The target is an addiction module antitoxin from Pseudomonadota, or possibly one domain of it: MKLAWTRRALNDLRRIADHIAADNPTAARALVEDIRPRAMNLQRFPLIGRIGGYQDTRELVVHKNYLLTYRLRGDEVQVLQVWHAAQRRR

The starting binder is a nanobody: QVQLQESGGGLVQAGGSLRLSCAASGRIDSRYSVAWFRQTPGKEREFVAAISSSGTQTLYADSVKGRLTISRGNAKNTVSLQMNVLKPDDTAVYYCAAVYTSYNKVDEYWGQGTQVTVSS

Predicted complex (target, then binder):
Amino acid sequence: MKLAWTRRALNDLRRIADHIAADNPTAARALVEDIRPRAMNLQRFPLIGRIGGYQDTRELVVHKNYLLTYRLRGDEVQVLQVWHAAQRRR
Amino acid sequence: QVQLQESGGGLVQAGGSLRLSCAASGRIDSRYSVAWFRQTPGKEREFVAAISSSGTQTLYADSVKGRLTISRGNAKNTVSLQMNVLKPDDTAVYYCAAVYTSYNKVDEYWGQGTQVTVSS
Repeated sequence: MKLAWTRRALNDLRRIADHIAADNPTAARALVEDIRPRAMNLQRFPLIGRIGGYQDTRELVVHKNYLLTYRLRGDEVQVLQVWHAAQRRR
Repeated sequence: QVQLQESGGGLVQAGGSLRLSCAASGRIDSRYSVAWFRQTPGKEREFVAAISSSGTQTLYADSVKGRLTISRGNAKNTVSLQMNVLKPDDTAVYYCAAVYTSYNKVDEYWGQGTQVTVSS
């Protein structure tokens, strides 16, 4: 499967990293480095995420308190959002 | 400590059928998603099909859609790949893999592979 990041998902990741980096740049870098390999697992294992809150979406825990929302379209796994579990939107 | 073993490969004529099985050493439970991959010499390993940990959701590569069926026997820790209307292009070594992930752990296991050869 191919892995594609939407503009929103990339912006989400940047905003999360920037927020952490204001106080702890090392932790911000570590977070991004932990999330990336977890997302790449979806190329081989697209069904490891649970069914998400929106139709045709799935959710994968990619770090303590961080989730990734994705969908499957053809041969692509499309990463739609990255978000903090405390910021859960219904 | 989990070992996966594929079986059911062999030689078959084009248009024929085979049923592959992926059996665990008894430690893969209903938390693991299972996928099948195939590889021809000189090429990268290719996704074929997957089944969710619950067994209720399946996904197929476009090249095999409508011809292959993945299924899961929960009580026996086995996953099967029914392969119908086989084509010479389906010739490859077929691997099963099982994965379980949580926020702090990824368990990933691979079989040794089984050869499928489709003759014209």

The site on the target runs from a helix bearing Arg38, Asn41 and Arg44 into a hydrophobic loop made of Phe45, Pro46, Leu47 and Ile48. Nearby lie strand residues such as Arg58, Leu60, Val61 and Leu72, along with Met1, Lys64 and Asp75 in loops.

Every structure here is predicted, and every verdict on binding is computed from those structures rather than measured. Each mutant is built on the working design, the best so far, and compared with it. Mutations are always in the binder, which is numbered sequentially rather than by an antibody scheme.

Q: What would you expect Thr58 to Val in CDR2, together with Tyr103 to Met in CDR3, to do to binding?

A: Weaken it, by prediction, so neither is kept. Position 58 only grazes target Leu47 with either side chain. Met103 retains the backbone hydrogen bond to target Arg38 but loses the tyrosine's packing against Lys64. Another backbone bond to Arg38 shifts from binder Ser102 to Asn104. With both mutations made together, neither can be singled out.

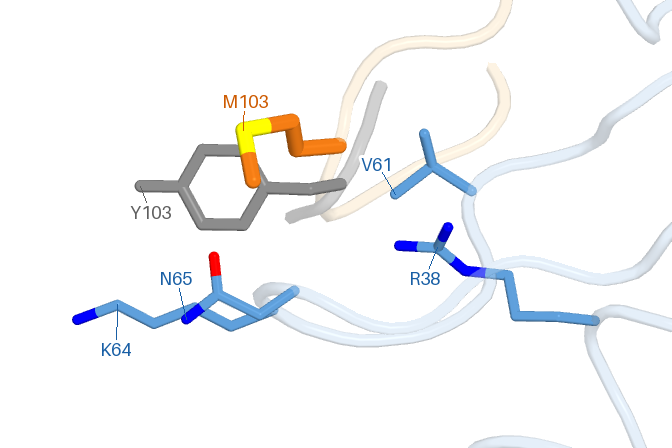
Tyr103 to Met near target Arg38, Val61, Lys64 and Asn65, with the old side chain gray, the new one orange and target residues blue. Dashes in these pictures mark polar contacts in a single prediction; some don't hold up in repeat predictions, and the text doesn't count them.

Q: True or false: changing Ser52 to Ile in CDR2 leaves binding about the same?

A: False; the mutant is predicted to bind far worse and is dropped. Serine lightly brushes target Leu47, and a hydrophobic replacement might seem a natural partner for that leucine. Yet the mutant cannot be placed on the target with confidence, so there are no reliable new contacts to read. The branched side chain may be too bulky here.

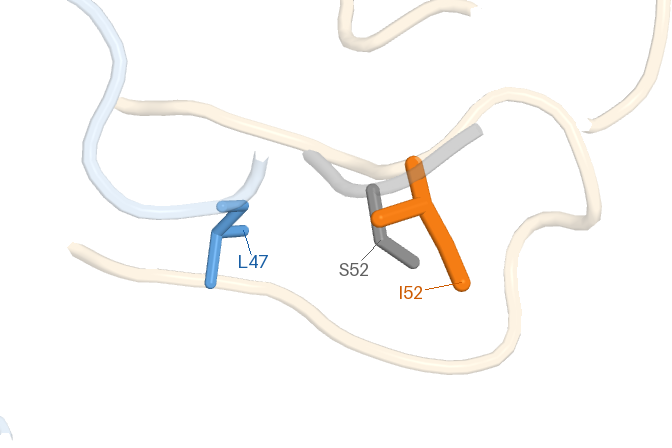
Ser52 to Ile beside target Leu47.

Q: Do Ser30 to Gly in CDR1 and Leu59 to Ala in CDR2 together compromise binding?

A: No, the prediction improves, and this mutant becomes the working design. Position 30 has no lasting contact with the target before or after. Leu59 lies against target Met1, Pro46, Leu47 and Leu72, whereas alanine reaches only Leu47. Meanwhile binder Ala50 gains packing on target Pro46, and binder Asp62 on target Asp75. The smaller side chain may let its neighbors settle closer, though the glycine could also contribute.

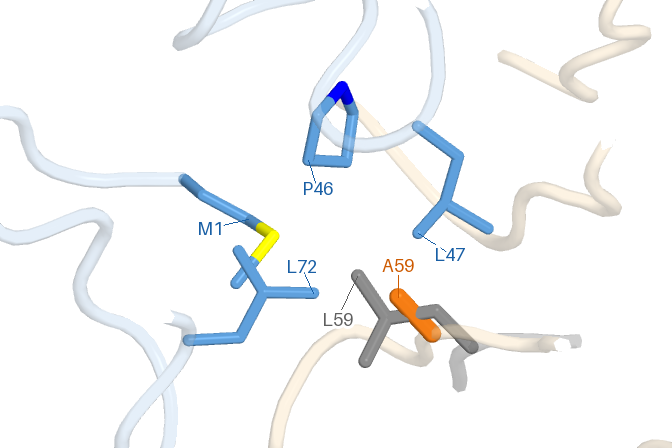
Leu59 to Ala among target Met1, Pro46, Leu47 and Leu72.

Q: Is the mutant with Asp107 to Ser in CDR3 expected to keep, gain or lose binding?

A: It is likely to keep it, and the working design stays as it is. Neither residue touches the target consistently, which probably explains why removing the negative charge matters so little.

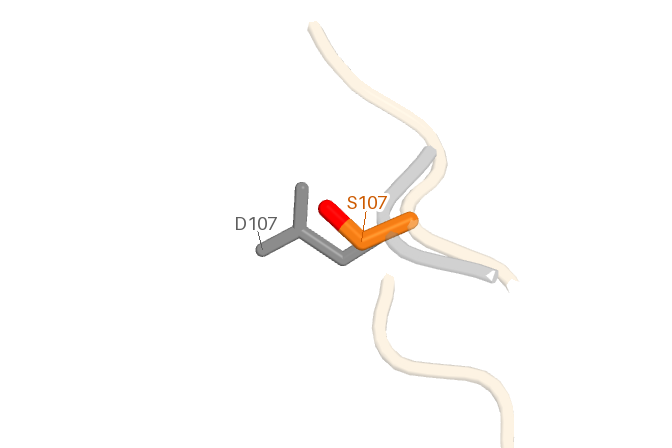
Asp107 to Ser, with no target residue near enough to draw.

Q: How does Val99 to Ala in CDR3 affect affinity?

A: Predicted affinity increases, and Ala99 is carried forward. Valine packs against target Phe45 and Ile48, and in this model alanine keeps only Phe45. In exchange, binder Thr101 now meets target Leu60, and binder Asp62 gains a backbone hydrogen bond to target Asp75. A plausible reading is that a methyl group suffices against the phenylalanine and lets the loop sit more snugly.

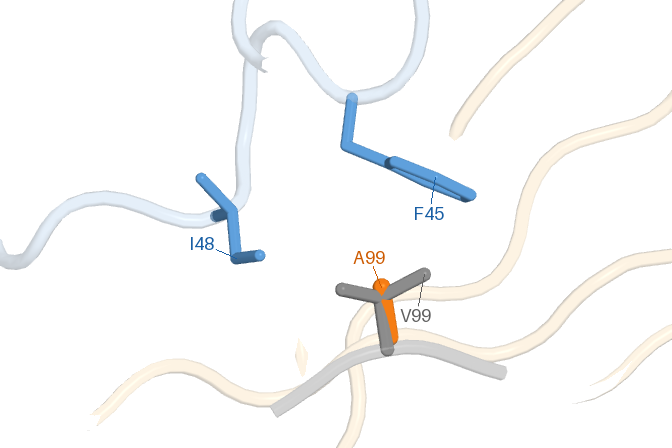
Val99 to Ala beside target Phe45 and Ile48.

Q: What, if anything, would Tyr103 to Pro in CDR3 do to the strength of binding?

A: Probably nothing, according to the prediction, so Tyr103 stays. Proline gives up the packing against target Lys64 but preserves the backbone hydrogen bond to Arg38. The aromatic ring therefore looks dispensable, and its loss alone is unlikely to explain the earlier mutant carrying Met103.

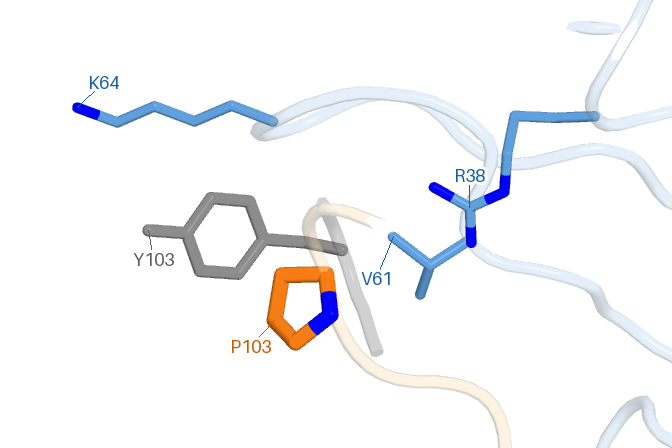
Tyr103 to Pro near target Arg38, Val61 and Lys64.

Q: A mutant combining Ile51 to Val and Ser52 to Ile in CDR2 binds about as well as the working design. True or false?

A: False; its computed binding is far worse, and it is discarded. Position 51 skims target Leu47 either way, and Ile52 packs against Leu47 just as Ser52 now does. These contacts do not explain the drop. Since Ile52 also fares badly alone, it is the likelier cause, and shortening its neighbor brings no rescue.

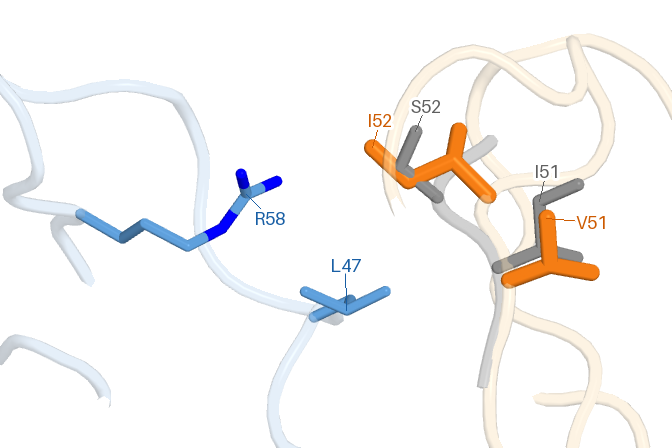
Ile51 to Val and Ser52 to Ile near target Leu47 and Arg58.

Q: Does Ala35 to Arg in CDR1 compromise binding?

A: Yes, severely in the prediction, so Ala35 remains. Its methyl group rests on target Phe45, which binder Phe37, Ala97, Ala99 and Glu108 also contact. With arginine, no dependable arrangement of the complex emerges. A long, charged side chain probably cannot fit this crowded, largely nonpolar spot, and target Arg44 nearby may repel it.

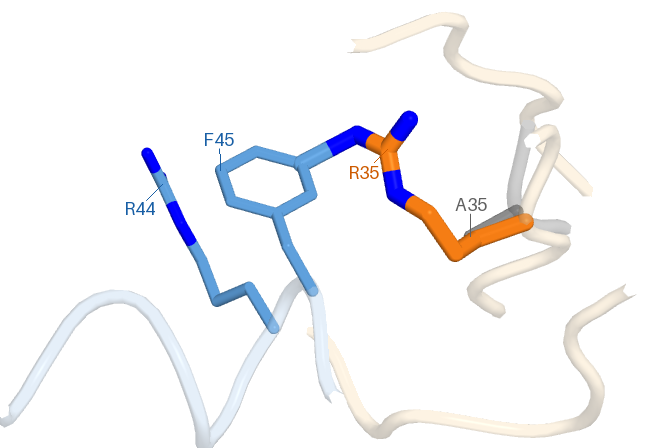
Ala35 to Arg beside target Arg44 and Phe45.

Q: With Ser52 to Arg in CDR2 and Asn104 to Asp in CDR3, should the binder keep, gain or lose binding?

A: It is predicted to lose binding, and both mutations are left behind. Arg52 still packs against target Leu47 and adds hydrogen bonds to the backbone of Leu47 and Ile48. Asp104 makes a backbone hydrogen bond to target Arg38, which asparagine only brushes. The contacts look richer and so do not account for the loss. Bulk at position 52 may again be costly, but this pair cannot establish that.

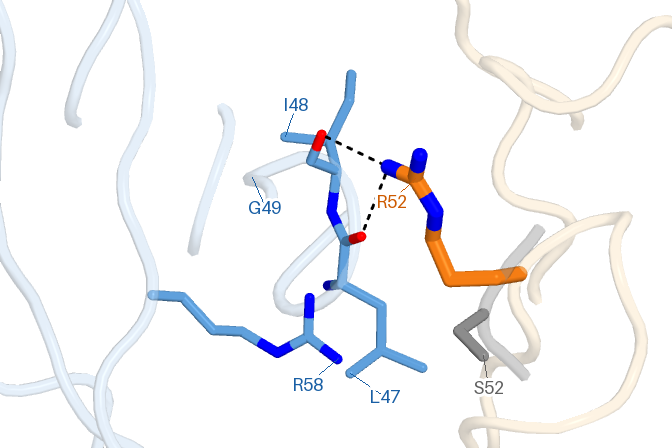
Ser52 to Arg near target Leu47, Ile48, Gly49 and Arg58.

Q: What is the combined effect on affinity of Ala59 to Leu in CDR2 and Ala99 to Gly in CDR3?

A: None is discernible in the prediction, so both alanines stay. Leu59 recovers target Met1, Pro46 and Leu72, while Gly99 only grazes Phe45 and Ile48. Binder Thr101 gains contacts with target Arg38 and Asn41, and binder Tyr103 with target His63. Against that, binder Ala50 loses target Pro46, Ser52 loses its packing on Leu47, and Asp62 loses its backbone bond to Asp75. The gains and losses may simply cancel.

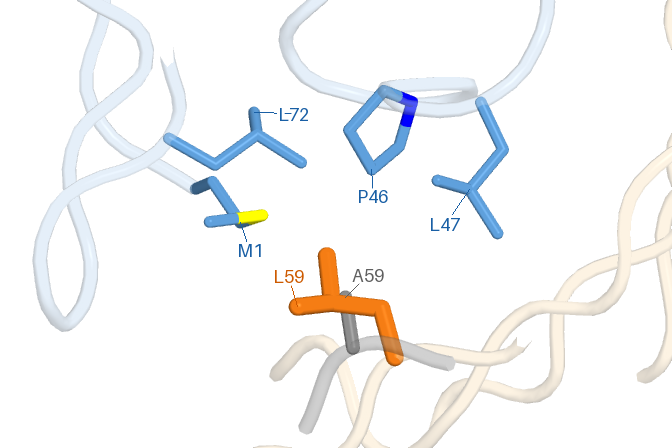
Ala59 to Leu among target Met1, Pro46, Leu47 and Leu72.

Q: What would you expect from Ser102 to Asn in CDR3?

A: Probably no change in modelled binding, and Ser102 is retained. Both residues hydrogen bond to target Arg38 through the backbone, an interaction that need not depend on the side chain.

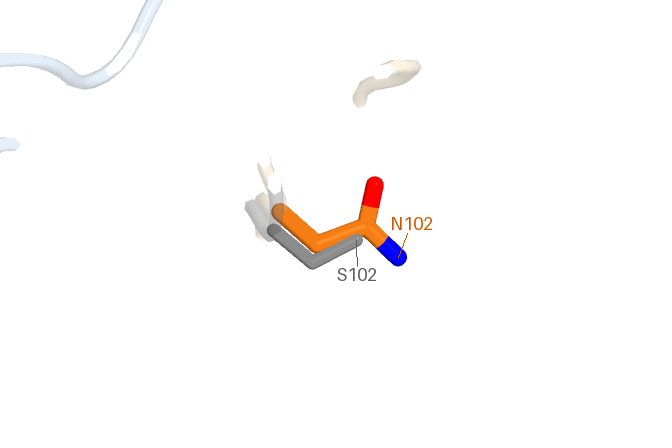
Ser102 to Asn, with no target residue close enough to be shown.

Q: True or false: Ala59 to Gly in CDR2 makes little difference to binding?

A: False; predicted binding is worse, so Ala59 stays. Alanine packs against target Leu47, while glycine scarcely reaches it, and binder Ser52 loses its packing on that leucine too. Trimming evidently has a limit. The methyl group probably supplies useful hydrophobic contact, and glycine may also loosen the backbone.

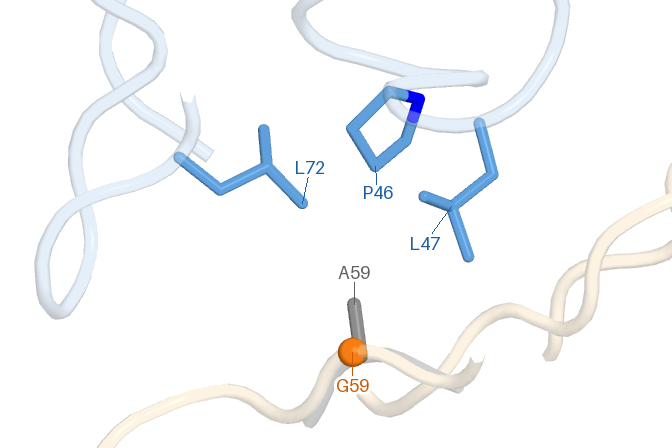
Ala59 to Gly near target Pro46, Leu47 and Leu72.

Q: Does Thr101 to Asn in CDR3 compromise binding?

A: No, it is a predicted improvement and joins the working design. Asparagine preserves threonine's hydrogen bond to target Arg38 and its packing against Ile48 and Leu60, then adds a hydrogen bond to the backbone of target Val61. Binder Trp110 also comes to rest on target Arg44. The amide reaches farther than a hydroxyl and can both donate and accept hydrogen bonds, which seems to suit this spot.

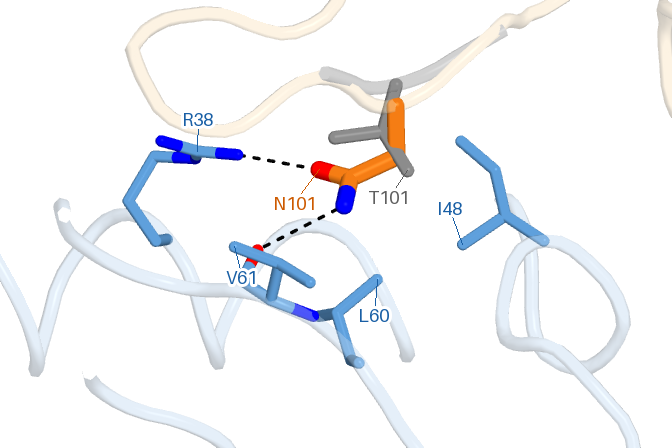
Thr101 to Asn among target Arg38, Ile48, Leu60 and Val61.

Q: Is the mutant with Ala97 to Leu, at the base of CDR3, expected to keep, gain or lose binding?

A: It is likely to lose binding and is set aside. Leucine contacts target Phe45 as alanine does, but binder Ala35 and Phe37 both lose that ring, and binder Val106 loses target Asn41. The larger side chain seems to push Phe45 away from its other partners.

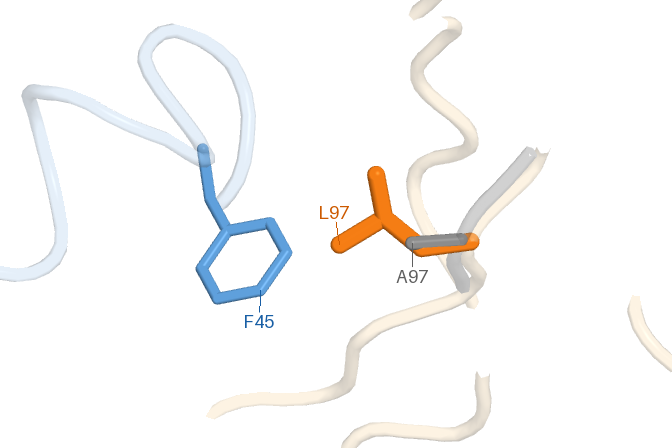
Ala97 to Leu against target Phe45.

Q: How does affinity respond to Asn101 to Leu in CDR3?

A: Computed affinity decreases, so Asn101 is kept. Leucine is similar in size and still packs against target Ile48 and Leu60, but the hydrogen bonds to Arg38 and the Val61 backbone disappear. Binder Phe37 also loses target Phe45. New contacts elsewhere, including binder Val106 on target Ile48, do not compensate. This supports the idea that position 101 needs polar groups as well as shape.

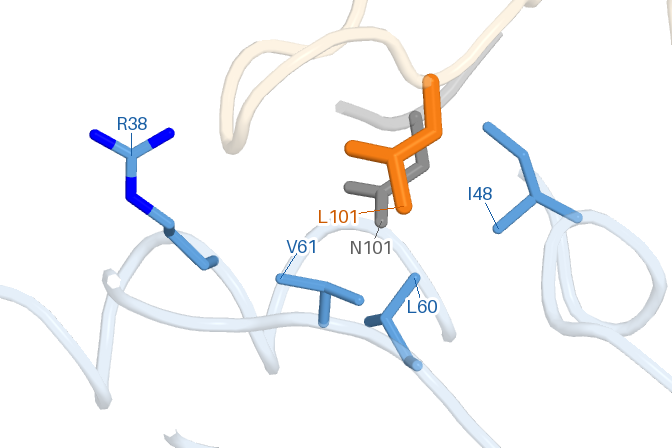
Asn101 to Leu among target Arg38, Ile48, Leu60 and Val61.

Q: With Asn101 in place, what would Tyr103 to Pro in CDR3 do to binding?

A: Again probably nothing in the prediction, and the tyrosine remains. Proline holds the backbone hydrogen bond to target Arg38 and packs against Val61 instead of Lys64, while binder Trp110 slips off target Arg44. The backbone appears to matter more than the side chain here.

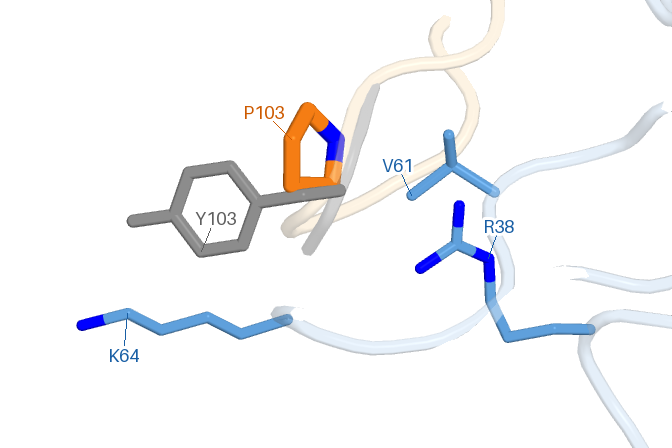
Tyr103 to Pro beside target Arg38, Val61 and Lys64.

Q: The mutant with Ala50 to Gly in CDR2 and the working design bind about equally. True or false?

A: True, as predicted, and Ala50 stays. Alanine packs against target Pro46 and Leu47, whereas glycine makes only faint contact with Leu47. Binder Ser33 picks up target Ile48, which may offset the missing methyl group.

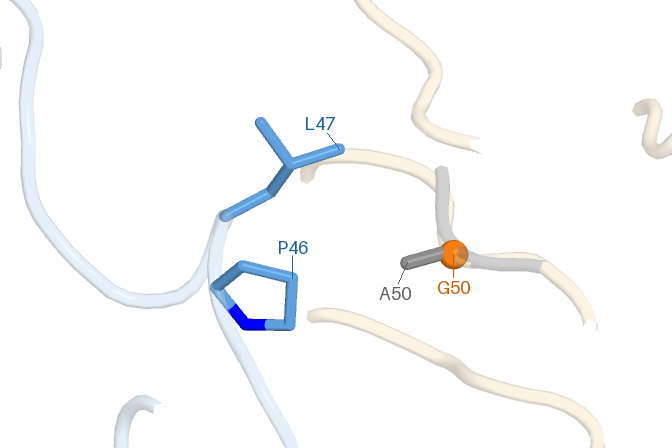
Ala50 to Gly near target Pro46 and Leu47.

Q: Does Tyr100 to Lys in CDR3 compromise binding?

A: No, it matches the working design in the prediction and is not adopted. Tyrosine only brushes target Ile48, and lysine has no consistent contact at all. Binder Ser33 and Val106 gain target Ile48, while binder Trp110 loses target Arg44. Position 100 seems peripheral enough to accept a charge.

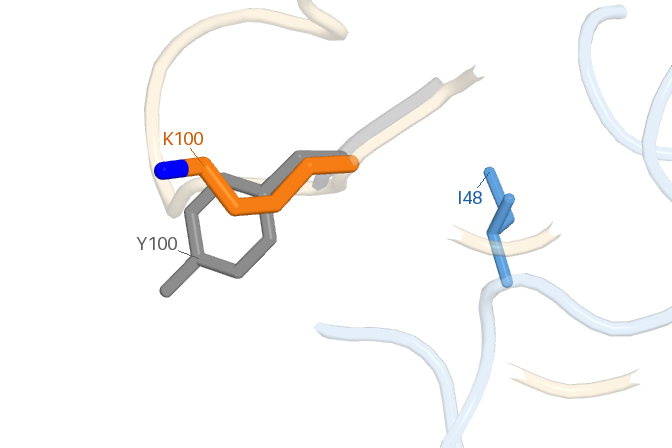
Tyr100 to Lys near target Ile48.

The best design overall carries Ser30 to Gly, Leu59 to Ala, Val99 to Ala and Thr101 to Asn. Its interface is modelled with confidence, and it is predicted to bind far better than the starting nanobody.

Its sequence is: QVQLQESGGGLVQAGGSLRLSCAASGRIDGRYSVAWFRQTPGKEREFVAAISSSGTQTAYADSVKGRLTISRGNAKNTVSLQMNVLKPDDTAVYYCAAAYNSYNKVDEYWGQGTQVTVSS

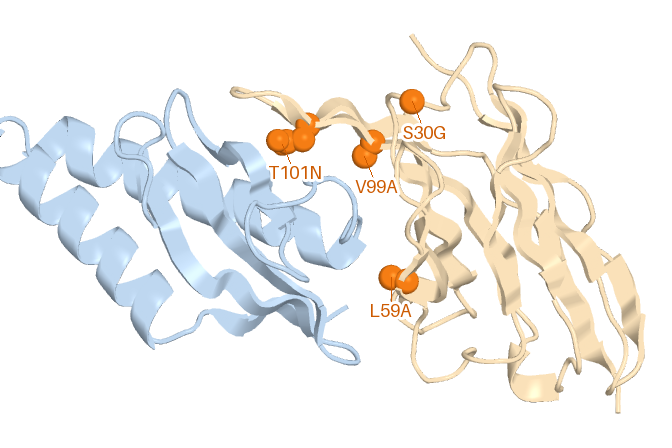
The whole final complex, with the target pale blue, the binder pale orange and side chains that differ from the start shown as orange spheres.

For this target, the predictions favor a close fit around the hydrophobic loop. Target Phe45 is best met by small alanines at binder positions 35, 97 and 99, alongside Phe37. Target Pro46 and Leu47 are covered by binder Phe47, Ala50 and Ala59, with position 59 preferring a methyl group to no side chain.

Around that core, the predictions favor polar partners. Binder Asn101 links target Arg38 to the Val61 backbone, and the backbone at binder positions 102 and 103 also holds Arg38. Binder Glu108 forms a salt bridge with target Arg44, and binder Gln57 hydrogen bonds to target Arg58, although neither is tested by mutation. Binder positions 100, 102, 103 and 107 tolerate some substitution without predicted gain.

The changes to avoid are bulk at binder positions 35 and 97, isoleucine and possibly other large residues in place of Ser52, glycine at 59, and a purely hydrophobic side chain at 101.